Substitutions in a minibinder against immunoglobulin superfamily member 23

The target was the Ig-like domain of human immunoglobulin superfamily member 23.

Target sequence: PTTTTDPMLEKDAAGGDFPANLVLQLMPLKTFPAAIRGVIQSELNYSVILQWVVTMDPEPVLSWTFSGVPCGMGEKLFIRRLSCEQLGTYMCIATNSKKQLVSEPVTIS

Starting binder sequence: SLRDLERAEAIKRLISQLLERGQDAKSRRERQRIIRRLRGLLREYERKFRREKSMILRINYDQVIAVARVSIMELEQMDQ

All structures and binding changes described here were predicted by computation, and none was observed experimentally.

The first design changed V to R at position 70, in the binder's third helix, and its predicted affinity fell far below that of the starting sequence. V70 had nestled among target residues T65, M91, I93 and V102, a largely nonpolar patch of strand surface. With arginine there, the binder could not be placed reliably, probably because a long, charged side chain did not suit that patch. The starting sequence remained the baseline, the best design so far and the one on which the next was built.

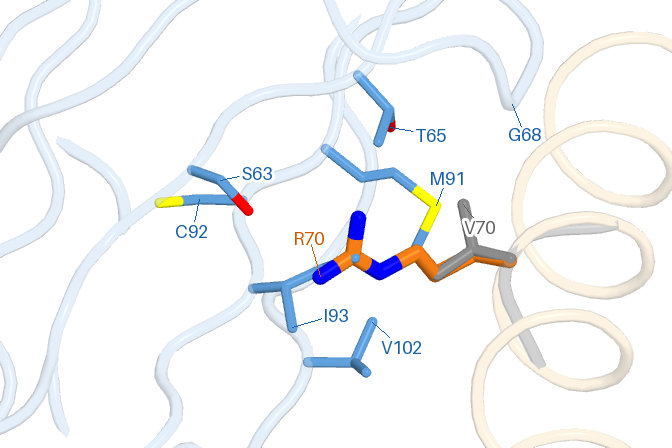
V to R at position 70, laid onto the earlier pose, with the old side chain in gray, the new one in orange, and target residues including T65, M91, I93 and V102 in blue. The close-ups each come from a single predicted structure, whose polar contacts are dashed; the description keeps to bonds found in a majority of the models.

Substituting E to R at position 6, in the first helix, made the binder superior to the baseline in predicted binding. Neither side chain made a lasting contact with the target, so the contacts did not explain the gain. The charge reversal may have acted through long-range electrostatics or on the binder's own fold. R6 was carried forward into the new baseline.

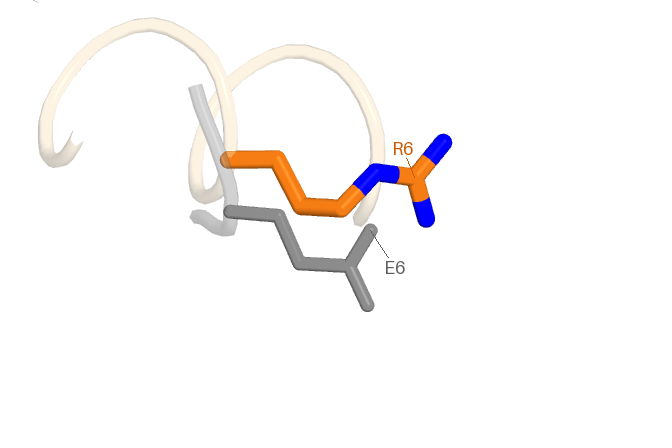
E to R at position 6, with no target residue near enough to be drawn.

The design with Q to V at position 23, also in the first helix, was predicted to bind far less strongly than the baseline. Q23 had only grazed target Q100, yet the valine variant had no well-defined binding mode. So slight a contact hardly accounted for the loss, although the reach and polar amide of glutamine may have mattered.

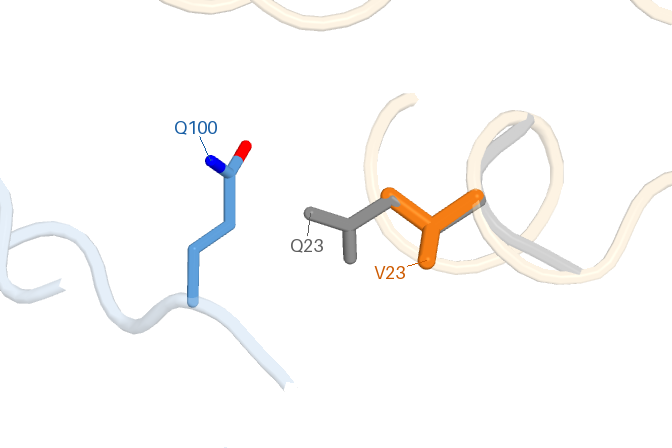
Q to V at position 23, superimposed on the earlier pose beside target Q100.

With Q to S at position 23, the binder was expected to show much weaker binding than the baseline. Its position on the target became uncertain, leaving no new contact to compare with the glancing one between Q23 and target Q100. Serine is polar but short, which suggested that polarity alone could not stand in for glutamine.

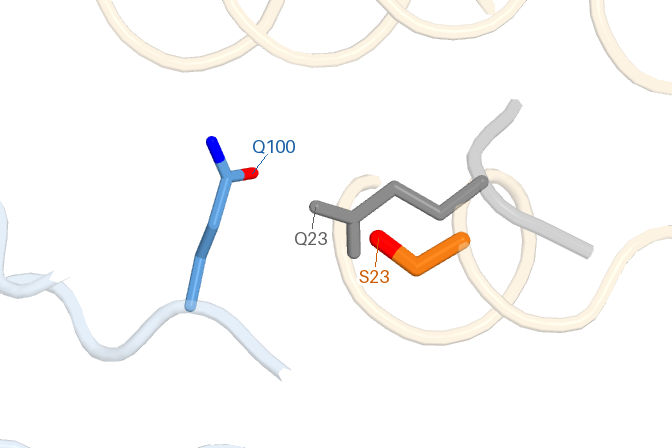
Q to S at position 23, shown with target Q100.

For Q to T at position 63, in the third helix, computed affinity was severely compromised. In the baseline, Q63 lay against target P105 and formed a hydrogen bond to target T107, whereas the threonine variant gave no trustworthy complex. I suspect the site needed a side chain long enough to lie along the proline and still deliver a polar tip to T107.

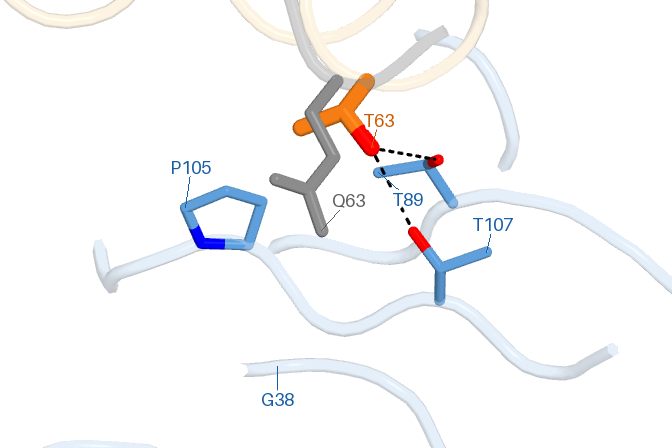
Q to T at position 63, with target G38, T89, P105 and T107.

Changing I to Q at position 59, a turn earlier in that helix, left the binder inferior to the baseline in modelled binding. I59 had packed against target V39 and T107. Glutamine kept the V39 contact and made a hydrogen bond to target S109, but it lost the packing on T107. The new bond apparently did not repay the loss of nonpolar contact, perhaps because an amide must give up its bonds to water on entering an interface.

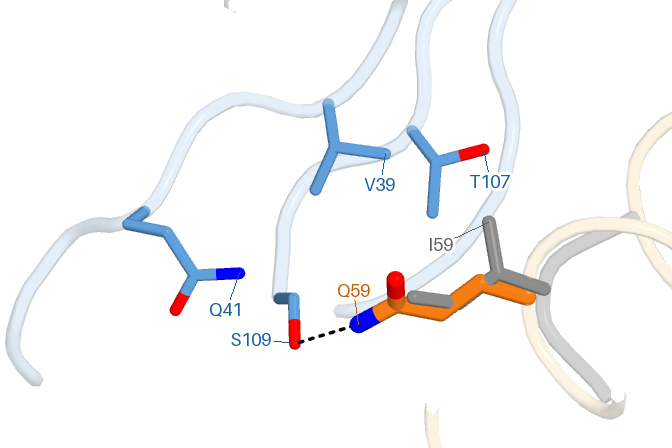
I to Q at position 59, with target V39, Q41, T107 and S109.

The variant carrying Q to L at position 23 appeared, in the prediction, to bind much less strongly than the baseline. Leucine actually packed against target Q100, which glutamine had only brushed, so lost contact was not the explanation. Taken with valine and serine, the result suggested that this position needed length and a polar end together.

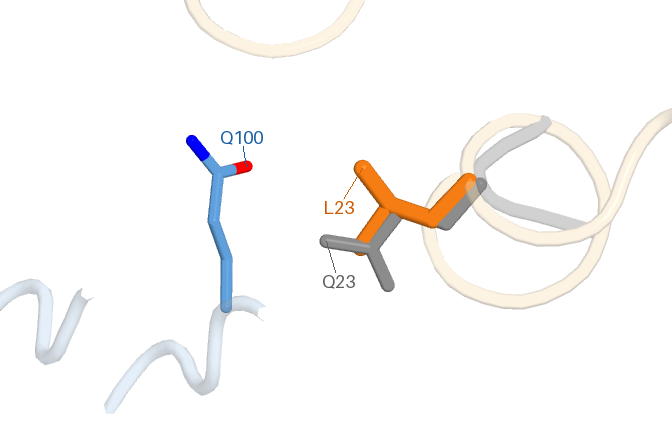
Q to L at position 23 beside target Q100, with the old binder laid onto the new pose.

The design with V to M at position 67, in the third helix, was expected to show stronger binding than the baseline. Both side chains rested on target M91 and P105, so the partners were unchanged. Methionine is longer and more flexible than valine, and it plausibly molded itself better to the same nonpolar surface. The baseline now carried both R6 and M67.

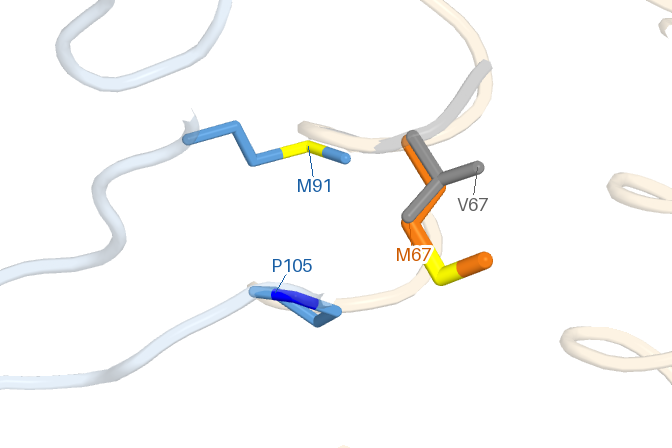
V to M at position 67, with target M91 and P105.

Predicted affinity dropped sharply with A to D at position 66. The methyl group of A66, on the third helix, had sat against target T89, and with aspartate no dependable arrangement of the two proteins emerged. The helix probably approached the strand too closely here to accept a larger group, especially a carboxylate that would have to shed its water.

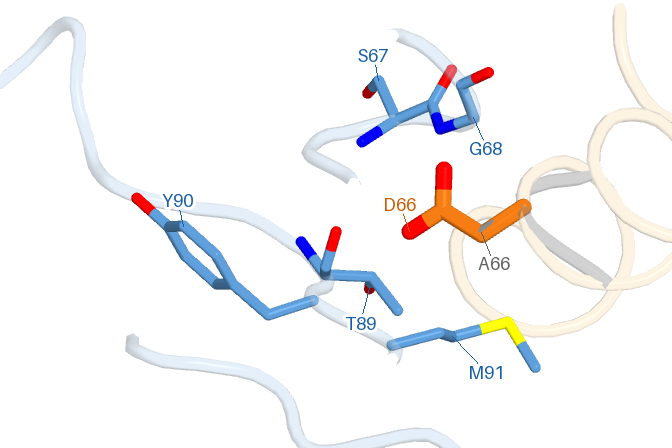
A to D at position 66, overlaid on the earlier pose near target residues including S67, T89 and M91.

In computed binding, R to E at position 69 made the binder far inferior to the baseline. R69 had reached from the third helix to a target loop, forming a hydrogen bond to the backbone of S67 and lying against G68. The glutamate variant could not be positioned with any certainty. Glutamate is shorter, oppositely charged and normally unable to donate a hydrogen bond, so it was probably a poor substitute at that loop.

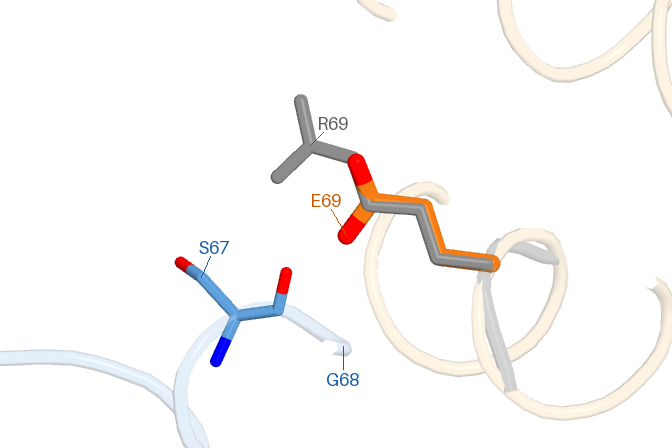
R to E at position 69, laid onto the earlier pose with target S67 and G68.

The design with M to I at position 67 was modelled as binding far less strongly than the baseline. Isoleucine still touched target M91 and P105, but elsewhere binder I59 lost its packing on target V39. Like valine, isoleucine branches close to the backbone, and that rigid bulk may have altered how the helix was seated. Of these nonpolar residues, the unbranched methionine seemed the best fit, and it stayed.

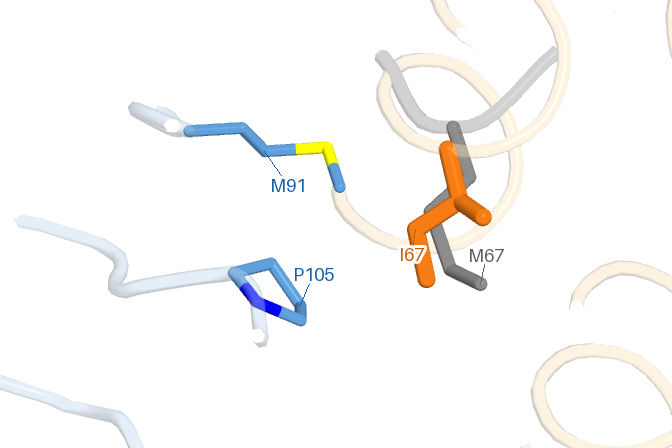
M to I at position 67, with target M91 and P105.

With R to Y at position 69, the prediction was for much weaker binding than the baseline. Where arginine had engaged the backbone of target S67 and leaned on G68, tyrosine left the binding mode unresolved. Its size and hydroxyl group were apparently not enough, perhaps because a rigid, neutral ring could not follow the path of a flexible, charged side chain.

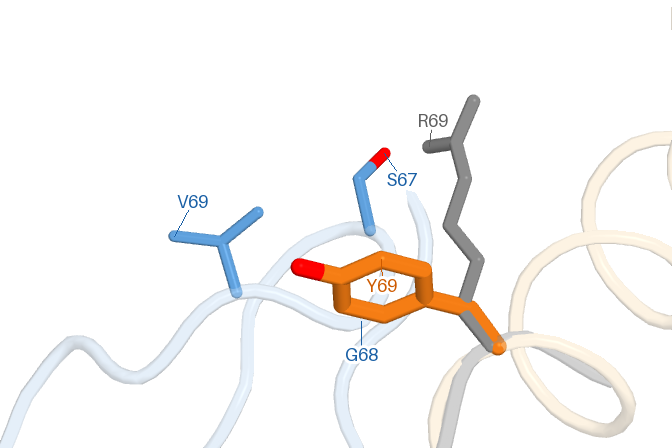
R to Y at position 69, superimposed on the earlier pose with target S67, G68 and V69.

Modelled affinity was heavily compromised by D to Q at position 62, in the third helix. D62 had been hydrogen bonded to both the backbone and the side chain of target T89, and the glutamine variant yielded no convincing complex. A short carboxylate may have placed its oxygens just where T89 could use them, a geometry that a longer, neutral amide would struggle to reproduce.

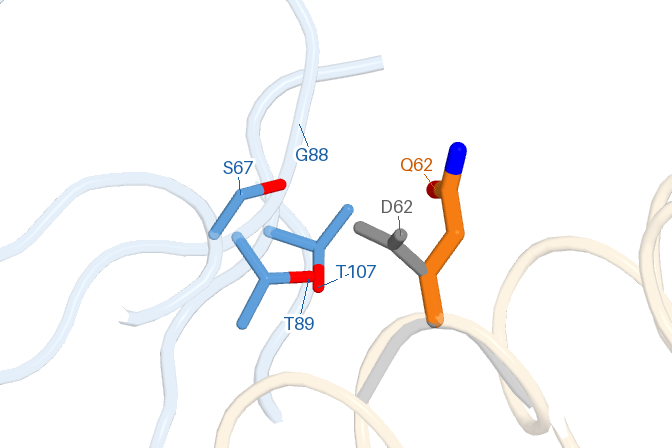
D to Q at position 62, overlaid on the earlier pose with target S67, G88, T89 and T107.

Substituting R to Q at position 69 was predicted to leave the binder greatly inferior to the baseline. The placement on the target was too uncertain to show anything replacing the contacts with target S67 and G68. Glutamine can donate hydrogen bonds and carries no negative charge, yet it fared badly, as glutamate and tyrosine had. That pointed to the reach of arginine, its positive charge, or both.

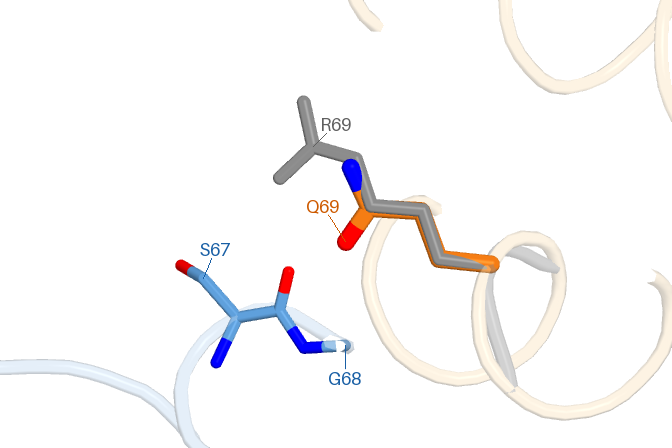
R to Q at position 69, laid onto the earlier pose with target S67 and G68.

The design with E to V at position 74, toward the end of the third helix, was computed to bind far more strongly than the baseline. E74 had packed against target I93 and formed a hydrogen bond to target Q100. Valine packed against Q100 instead, while binder Q77 gained a hydrogen bond to that same residue. The benefit may have come from removing a charge at the edge of a nonpolar patch while Q100 still had a polar partner. V74 joined R6 and M67 in the baseline.

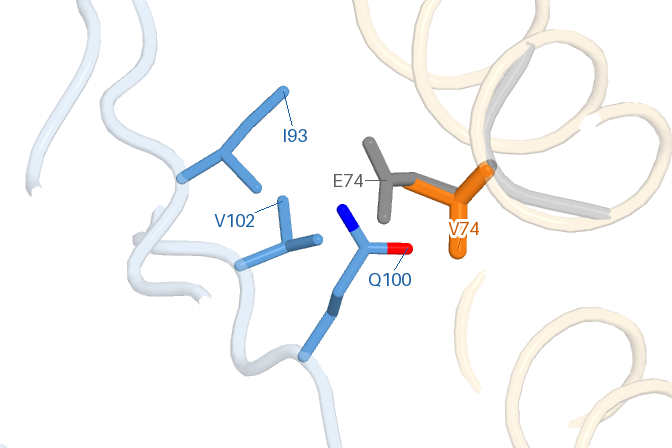
E to V at position 74 with target I93, Q100 and V102, the old binder laid onto the new pose.

With I to H at position 11, in the first helix, binding was expected to be about on par with the baseline. Neither residue held a persistent contact with the target, which was consistent with so different a side chain having little effect. The substitution was not kept.

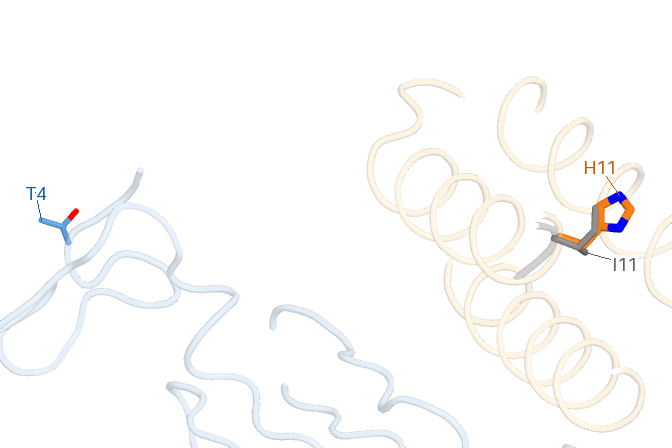
I to H at position 11, shown with target T4.

For Q to L at position 63, predicted affinity was greatly reduced. In this baseline, Q63 packed against target P105 and made hydrogen bonds to target T107 and the backbone of target G38. Leucine kept only the packing, and the binder shifted. Binder D62 gained a hydrogen bond to target S67 and binder A66 came to rest on that serine, while binder I59 lost target V39. Together with the threonine result, this suggested that the amide of Q63, at its full reach, helped hold the helix in register.

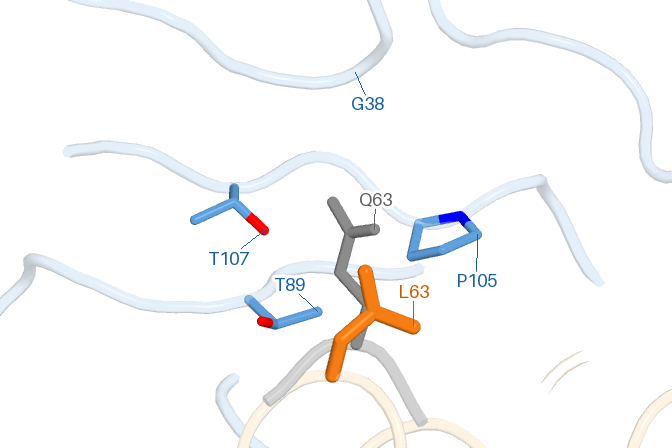
Q to L at position 63, with target G38, T89, P105 and T107.

Changing L to K at position 19, in the first helix, left the binder roughly level with the baseline in modelled binding. Both side chains lay against target V102. The hydrocarbon stem of lysine could presumably do the work of leucine while its charged tip stayed in water. The baseline kept L19.

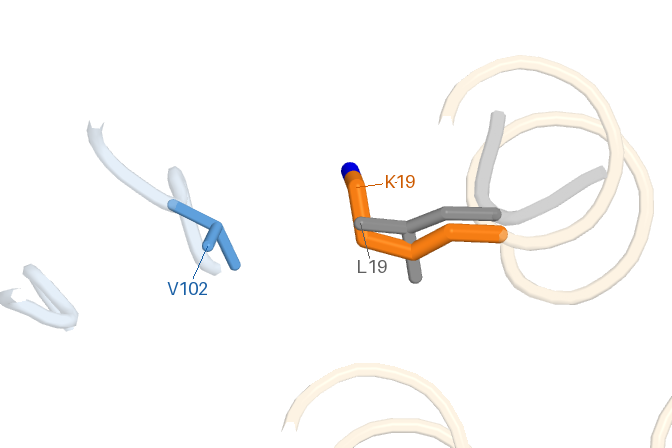
L to K at position 19, shown with target V102.

The best design overall combined E to R at position 6, V to M at position 67 and E to V at position 74. It was predicted to bind far better than the starting sequence, and its interface was modelled with confidence.

Final binder sequence: SLRDLRRAEAIKRLISQLLERGQDAKSRRERQRIIRRLRGLLREYERKFRREKSMILRINYDQVIAMARVSIMVLEQMDQ

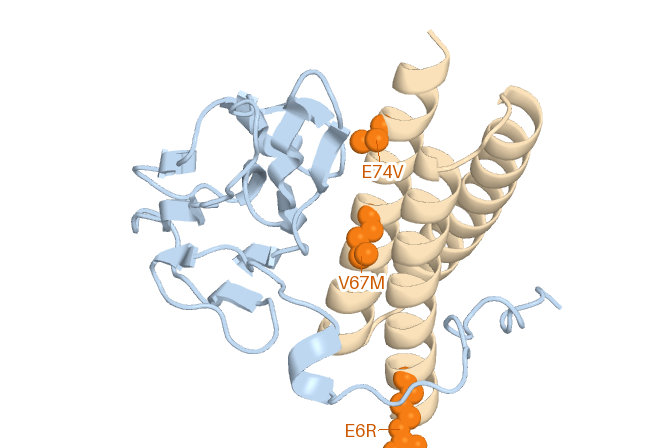
The whole final complex, with the target in pale blue, the binder in pale orange and the side chains that differ from the start as orange spheres.

The predictions favored a binder that laid its third helix across the target's strands, with nonpolar side chains of particular shapes along the contact face. These were isoleucine at position 59 against target V39 and T107, a small alanine at 66 against target T89, a flexible methionine at 67 over target M91 and P105, and valine at 70 among target T65, M91, I93 and V102. At 74 they strongly preferred valine to glutamate, with binder Q77 supplying the hydrogen bond to target Q100. Around this core they favored polar residues of the appropriate length: D62 for target T89, Q63 for target G38 and T107, R69 for the target loop at S67 and G68, and Q23, which bonded to the backbone of target Q100 in the final complex.

Away from the interface, the predictions preferred arginine to glutamate at binder position 6 and tolerated histidine at 11, and they also accepted lysine at 19 against target V102. They argued against putting a charge into the close packing at 66 or 70, a polar residue at 59 or a side chain branched near the backbone at 67. They also disfavored every replacement tried for Q23, D62, Q63 and R69, even those that could still form hydrogen bonds.